# Tuning a minibinder against a sigma factor domain

The target was the RNA polymerase sigma factor 70 region 4 type 2 domain-containing protein from Myxococcota.

Target sequence: MSRTSMAEPSSSIFRERIEAVSGSIWRCLRRFGVPSNDVEDCFQSVLLQLHARWDTLGRLPVEELRKYACAVAIGVARAAARSRERAERGSYDLPDDLVARGTPESVAEQNEERAQLDAVLATLTDERREVFVLYELEGLTGAEIAELLGVPAGTVASRLRRARADFEAAVARSLAKSRRTRP

Starting minibinder, 92 residues: MSKDKGSPEWLRSGLDIKKYLEQHKKWAEEAIKKGDPKAKEQLEAVKEIEEILKLDEKEKKKKLKKLMKKYKKTNAIIWLIAVEVYEVLFGQ

Co-folded model of the target and the binder:
Amino acid sequence: MSRTSMAEPSSSIFRERIEAVSGSIWRCLRRFGVPSNDVEDCFQSVLLQLHARWDTLGRLPVEELRKYACAVAIGVARAAARSRERAERGSYDLPDDLVARGTPESVAEQNEERAQLDAVLATLTDERREVFVLYELEGLTGAEIAELLGVPAGTVASRLRRARADFEAAVARSLAKSRRTRP
Amino acid sequence: MSKDKGSPEWLRSGLDIKKYLEQHKKWAEEAIKKGDPKAKEQLEAVKEIEEILKLDEKEKKKKLKKLMKKYKKTNAIIWLIAVEVYEVLFGQ
């Protein structure tokens, strides 16, 4: 693809290709715990990384571009998490106030299952959560995950097996807690 | 670059539900061939979700919530699939 032909045609093509994969970027960022306040900035960081390599990435079939963008998004989410950890060590402020915008009953109904899913995913280690999100939520095969992450296929398979077991156990614990709090 | 004047919604609502469900059906079908005892239930659940998606918005929301509650107790992976579909449709 021509990288030097023009600004506007190149920009329009880039935007169209990004539209095709933006949902996967968004889901990866959310499921790796990027707060609502940070998600747009993280999304822009992903776009900057994709744009910086567009001469190569722009030639890929859309599904290959999607897989690459998922890997970039997870990397951005991990870097953002480490920056939050450093800031918290330096000062103790709780900056998660964006979620409090909705009305209590409306927000509670719409967010209950999502909050439970996010809480369960947070119990997985980063490596198991990564393969779990890519496999179960984004539909990549184990072989594709192995290639993207640079780890052996057997390692991906064992991580998926453990992640699934951890996920199932965490859901069961959530249910046990709910039963005890009901009359 | 995005002129976020428009809407963060297009950034958030990118799951192609039909493609997502088709992928899970394919995986369940392959797992059935390998003798995975949970794969048949997974295939049936995905098909159930597809039928729910044909309903009007009020019934769709009601039945997806019921399906999420049912499978959270019995099959966490099916629960996950249902939550993702629900969030795309009603979580914004």

Every structure and outcome here came from computation, and none from experiment.

## Glu87 to Gln

Let's begin in helix 4 of the binder, with the starting sequence as our reference. The design with Glu87 changed to Gln was predicted to bind about equally well. Glutamate lay against the target's Arg114, and so did glutamine, which has a similar shape but no charge. The negative charge therefore seemed dispensable here, and the change was not kept.

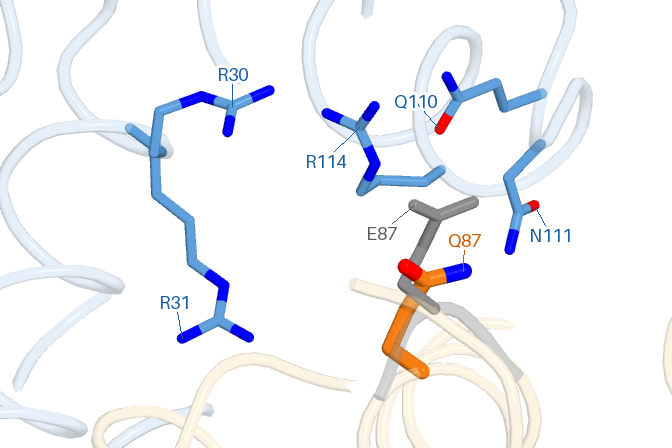
Glu87 to Gln, with the old side chain in gray, the new one in orange, and target residues, including Arg30, Arg31 and Arg114, in blue. In every panel, a dashed line is a polar contact in that particular model; the text counts only contacts that most of the models share.

## Gln92 to Arg

When Gln92, at the binder's C-terminus, was changed to Arg, predicted affinity climbed. Glutamine had only grazed the target's Gln110, and arginine found no lasting partner at all. Elsewhere, binder Trp27 gained a hydrogen bond to target Tyr135, while binder Leu11 and Leu15 lost some packing. The contacts offered no clear explanation for the gain, but the design with Arg92 became the reference.

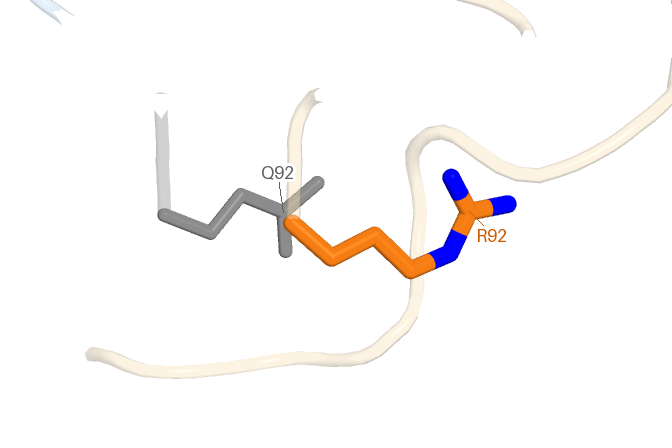
Gln92 to Arg, with no target residue near enough to be drawn.

## Lys73 to Ile

According to the model, changing Lys73 to Ile in helix 3 likely diminished binding, and by a wide margin. Either side chain merely brushed the target's Leu175. Yet the binder shifted, its His24 lost packing against target Glu136, and its Trp27 lost both the hydrogen bond to target Tyr135 and contact with Leu140.

Why so large an effect? Isoleucine branches right beside the backbone, and that shape may have sat awkwardly in this part of the helix, although the local contacts did not show a cause. Lys73 stayed.

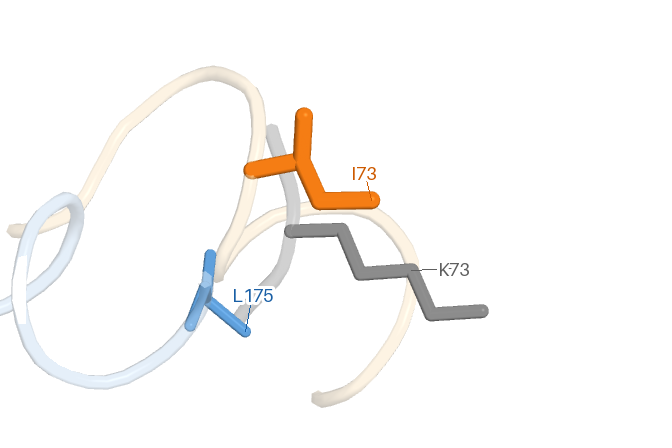
Lys73 to Ile, beside the target's Leu175.

## Ala76 to Pro

The verdict on Ala76 to Pro was an improvement in predicted affinity over the reference. This position lay early in helix 4, where alanine and proline both rested against the target's Phe167, Glu168 and Val171. The new contacts came in the binder's N-terminal loop, where Pro8, Leu11 and Arg12 met target Trp26, Ser22 and Glu19, respectively.

Proline disrupts the middle of a helix but often suits its first turn, so it may have steadied helix 4 while preserving the packing. Pro76 was carried forward with Arg92.

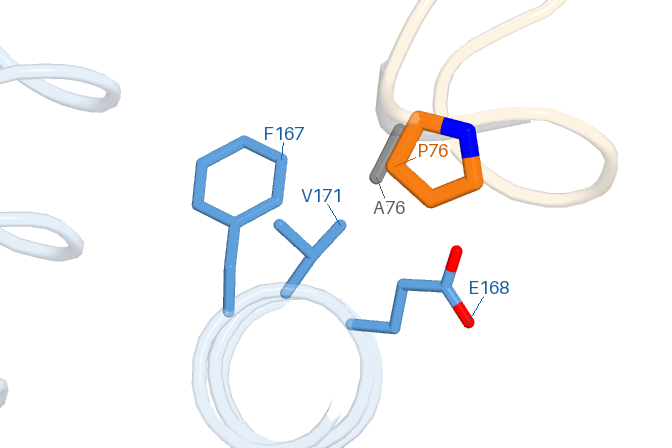
Ala76 to Pro, with the target's Phe167, Glu168 and Val171.

## Tyr20 to Asp

With Tyr20 changed to Asp in helix 1, the modelled interface rated worse than that of the reference. Tyrosine had covered the target's Glu136 and Leu137 and hydrogen-bonded to the Glu136 backbone. Aspartate gave all that up for a salt bridge with target Arg27, and the binder moved. A new charge pair was apparently a poor trade for an aromatic side chain that could both pack and donate a hydrogen bond, so Tyr20 remained.

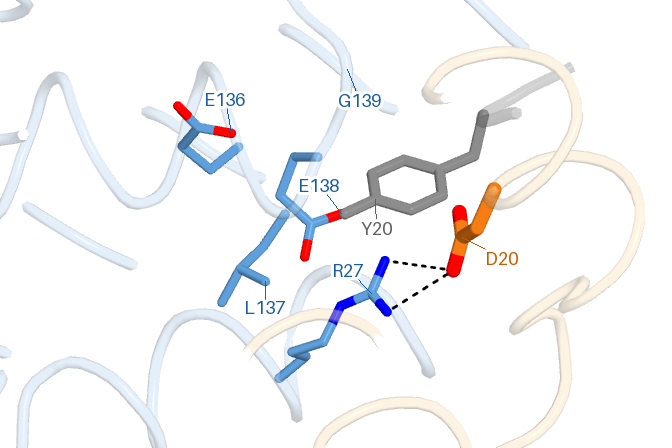
Tyr20 to Asp, with the target's Arg27 and the stretch from Glu136 to Gly139.

## Trp27 to Leu

As a variant of the reference, Trp27 to Leu, also in helix 1, was a weaker binder in the predictions. Tryptophan had spread across the target's Tyr135, Gly139 and Leu140. Leucine reached Tyr135 and Gly139 only, and the binder settled differently, gaining polar contacts elsewhere but losing packing from its N-terminal loop. This patch seemed to reward a broad, flat ring more than hydrophobicity alone. The change was dropped.

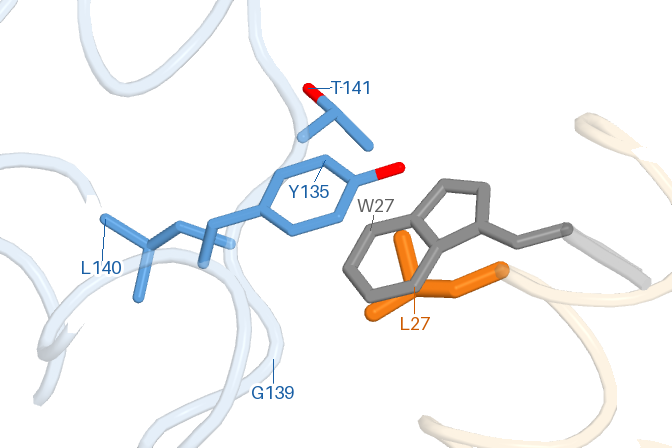
Trp27 to Leu, against the target's Tyr135, Gly139, Leu140 and Thr141.

## Lys73 to Met

When Lys73 was changed to Met, the binder's computed affinity was preserved. In the current reference, lysine leaned on the target's Leu175, with its positive charge close to that of Arg179. Methionine kept the packing and removed the charge, to no evident benefit, so lysine stayed.

Now think back to isoleucine. Both replacements were uncharged, but methionine shared lysine's long, unbranched shape. That pointed to shape as isoleucine's problem, though the two changes were made on different references.

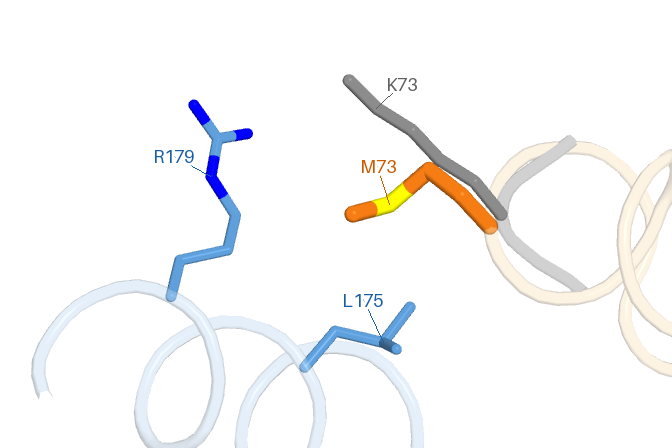
Lys73 to Met, near the target's Leu175 and Arg179.

## Ser13 to Pro

By the model's account, Ser13 to Pro, in the N-terminal loop, likely had no real effect on binding. Serine had hydrogen-bonded to the target's Arg27 through its backbone, and proline did the same. Since the contact did not use the side chain, it presumably tolerated the swap. The reference kept Ser13.

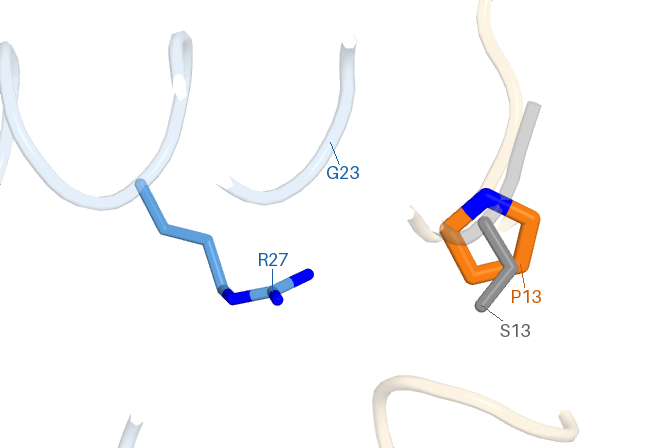
Ser13 to Pro, with the target's Gly23 and Arg27.

## Arg92 to Glu

For Arg92 to Glu, predicted affinity stood about where it had in the reference. Arginine had no stable contact with the target, and glutamate only skimmed its Gln110 and Arg114. Notice that this was a full reversal of charge, which argued against positive charge as the source of the earlier gain at this position. Arg92 was retained.

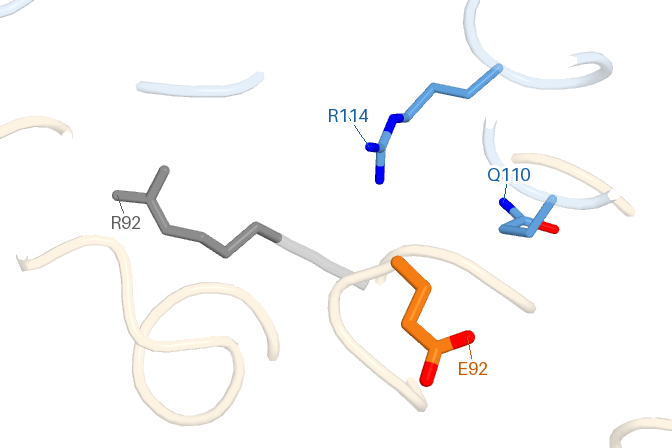
Arg92 to Glu, with the old binder overlaid on the new pose, near the target's Gln110 and Arg114.

## Ile77 to Lys

The computed interface for Ile77 to Lys, in helix 4, came out worse than the reference's. Isoleucine had nestled against the target's Phe132, Arg164 and Phe167. Lysine lay instead against Glu136 and Leu137, forming a salt bridge with the glutamate, while the binder shifted and lost contacts from its N-terminal loop. The largely aromatic patch probably needed a nonpolar partner, and once again a new salt bridge failed to compensate. Ile77 stayed.

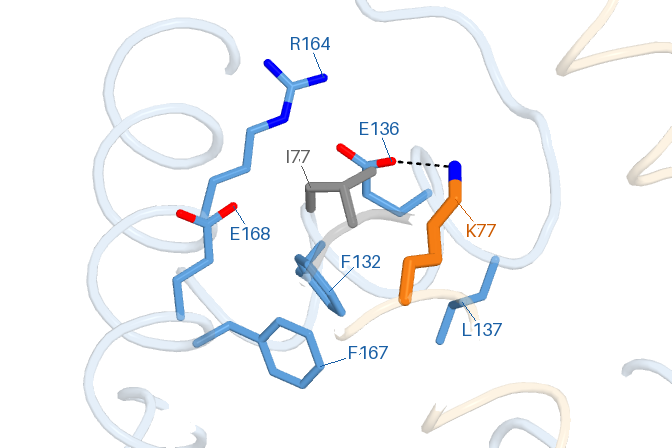
Ile77 to Lys, among target residues including Phe132, Glu136, Leu137, Arg164 and Phe167.

## Glu84 to Asp

The variant with Glu84 changed to Asp, further along helix 4, was predicted to be a far weaker binder. Glutamate had formed salt bridges with the target's Arg27 and Arg31 and touched Leu137, although it sat near the like charge of Glu138. Aspartate held on to Arg31 alone, and the binder was displaced. The charge was the same and the side chain just one methylene shorter, so reach was the likely issue. This change was discarded.

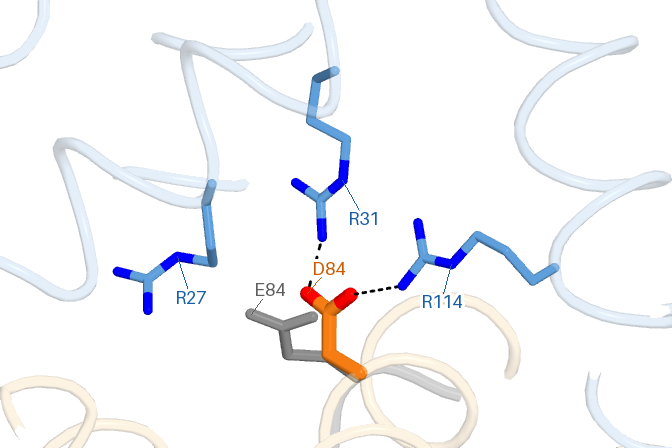
Glu84 to Asp, with the old binder overlaid on the new pose, near the target's Arg27, Arg31 and Arg114.

## Val83 to Ala

When the neighboring Val83 was changed to Ala, modelled affinity fell. Valine had fitted against the target's Glu113 and Leu117, whereas alanine made no persistent contact. The binder repositioned, and its Pro8 and Trp10 lost packing as well. Modest as it was, valine's bulk appeared to help seat helix 4, and it stayed in the reference.

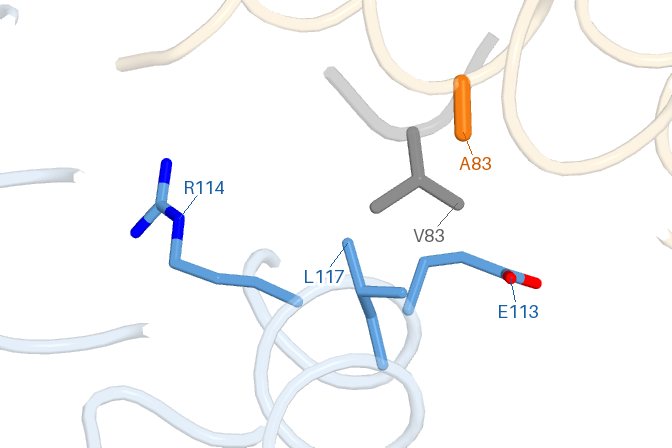
Val83 to Ala, facing the target's Glu113, Arg114 and Leu117.

## Glu84 to Gln

The model indicated that changing Glu84 to Gln likely enhanced binding. The salt bridges with target Arg27 and Arg31 disappeared, but glutamine hydrogen-bonded to Arg31, kept the packing against Leu137 and added a hydrogen bond to that leucine's backbone.

Compare this with aspartate, which kept the charge and lost the length. Glutamine did the opposite. Its amide could donate a hydrogen bond as well as accept one, and it placed no negative charge beside target Glu138. Either feature may have helped. Gln84 joined Pro76 and Arg92 in the reference.

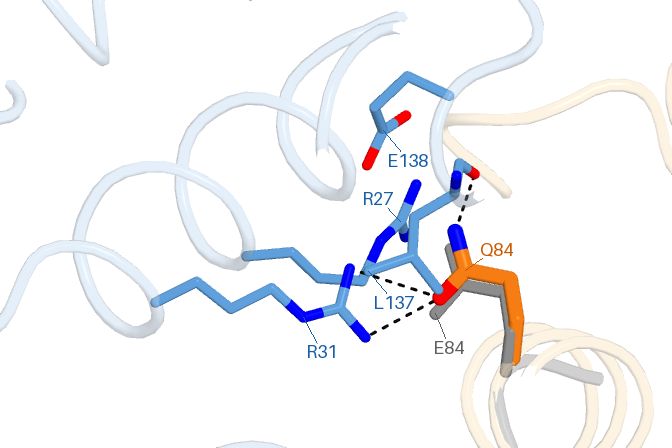
Glu84 to Gln, with the target's Arg27, Arg31, Leu137 and Glu138.

## Leu15 to Ile

With Leu15 changed to Ile in the N-terminal loop, the reference's expected affinity was retained. Leucine lay against the target's Arg66, and isoleucine kept that contact while also reaching Glu138. The loop seemed to accommodate either shape, and the added contact brought no clear advantage, so Leu15 remained.

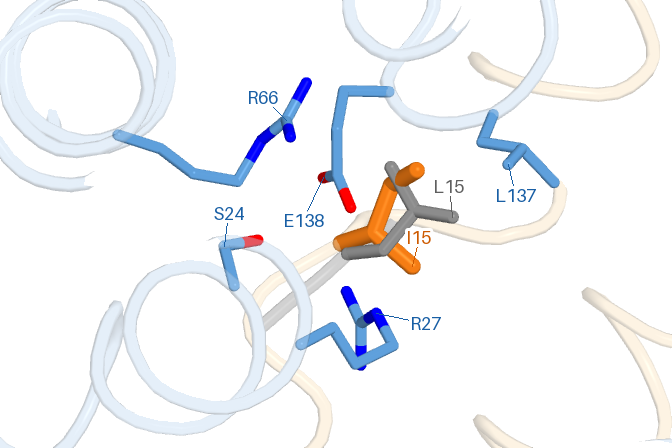
Leu15 to Ile, with target residues including Arg66 and Glu138.

## Leu80 to Ala

The modelled interface for Leu80 to Ala, in helix 4, rated about level with the reference. That may surprise you, because leucine had touched the target's Leu117, Phe132, Glu136, Leu137 and Phe167, and alanine kept only Phe167.

Elsewhere, binder Tyr20 and Gln84 picked up contacts with target Glu138, and binder Lys38 formed a salt bridge with target Glu168. These may have offset the loss, but the contacts did not settle the question. The reference kept Leu80.

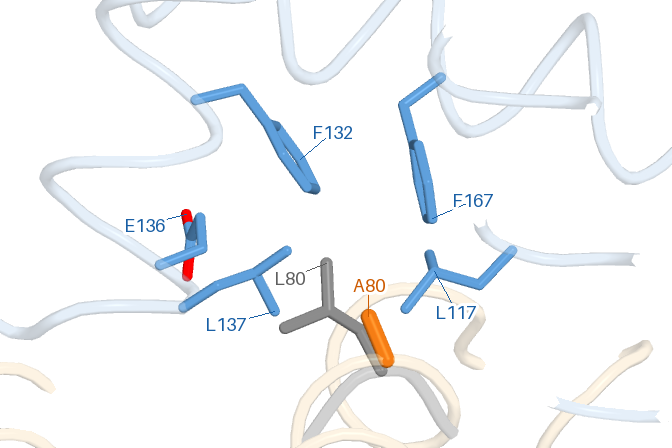
Leu80 to Ala, with the target's Leu117, Phe132, Glu136, Leu137 and Phe167.

## Gln92 to Arg, Ala76 to Pro and Glu84 to Gln together

The best design carried these three changes. It was predicted to bind far better than the starting sequence, and its interface was modelled with confidence.

Final sequence: MSKDKGSPEWLRSGLDIKKYLEQHKKWAEEAIKKGDPKAKEQLEAVKEIEEILKLDEKEKKKKLKKLMKKYKKTNPIIWLIAVQVYEVLFGR

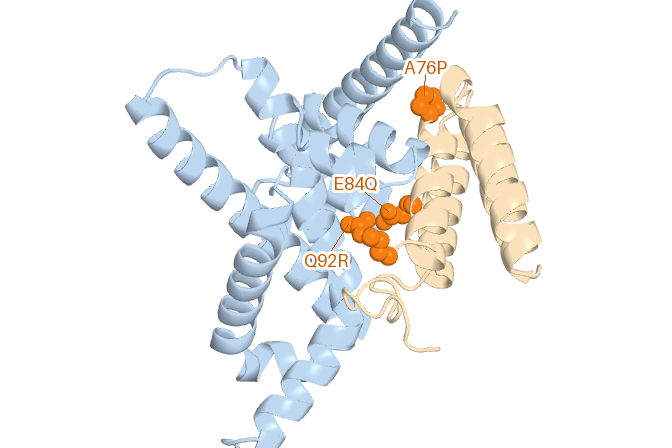
The final complex, with the target in pale blue, the binder in pale orange and the side chains that differ from the start as orange spheres.

So what did this target want? The predictions favored a helix 4 with a nonpolar face: Ile77 against the target's Phe132 and Phe167, and Val83 against its Glu113 and Leu117. Binder Trp79 made broad contact there too but was never varied, while Leu80 tolerated alanine. Proline was preferred over alanine at position 76, and position 84 did best with a neutral amide long enough to reach target Arg31 and Leu137. In helix 1, the predictions favored the large aromatics Tyr20 and Trp27 along the target's stretch from Tyr135 to Thr141. Arg92 helped for reasons that remained unclear, and binder positions 13, 15 and 87 accepted the alternatives tried.

The changes to avoid, by these predictions, were smaller side chains at binder positions 27, 83 and 84, isoleucine at 73, and trading away packing for a salt bridge at 20 or 77.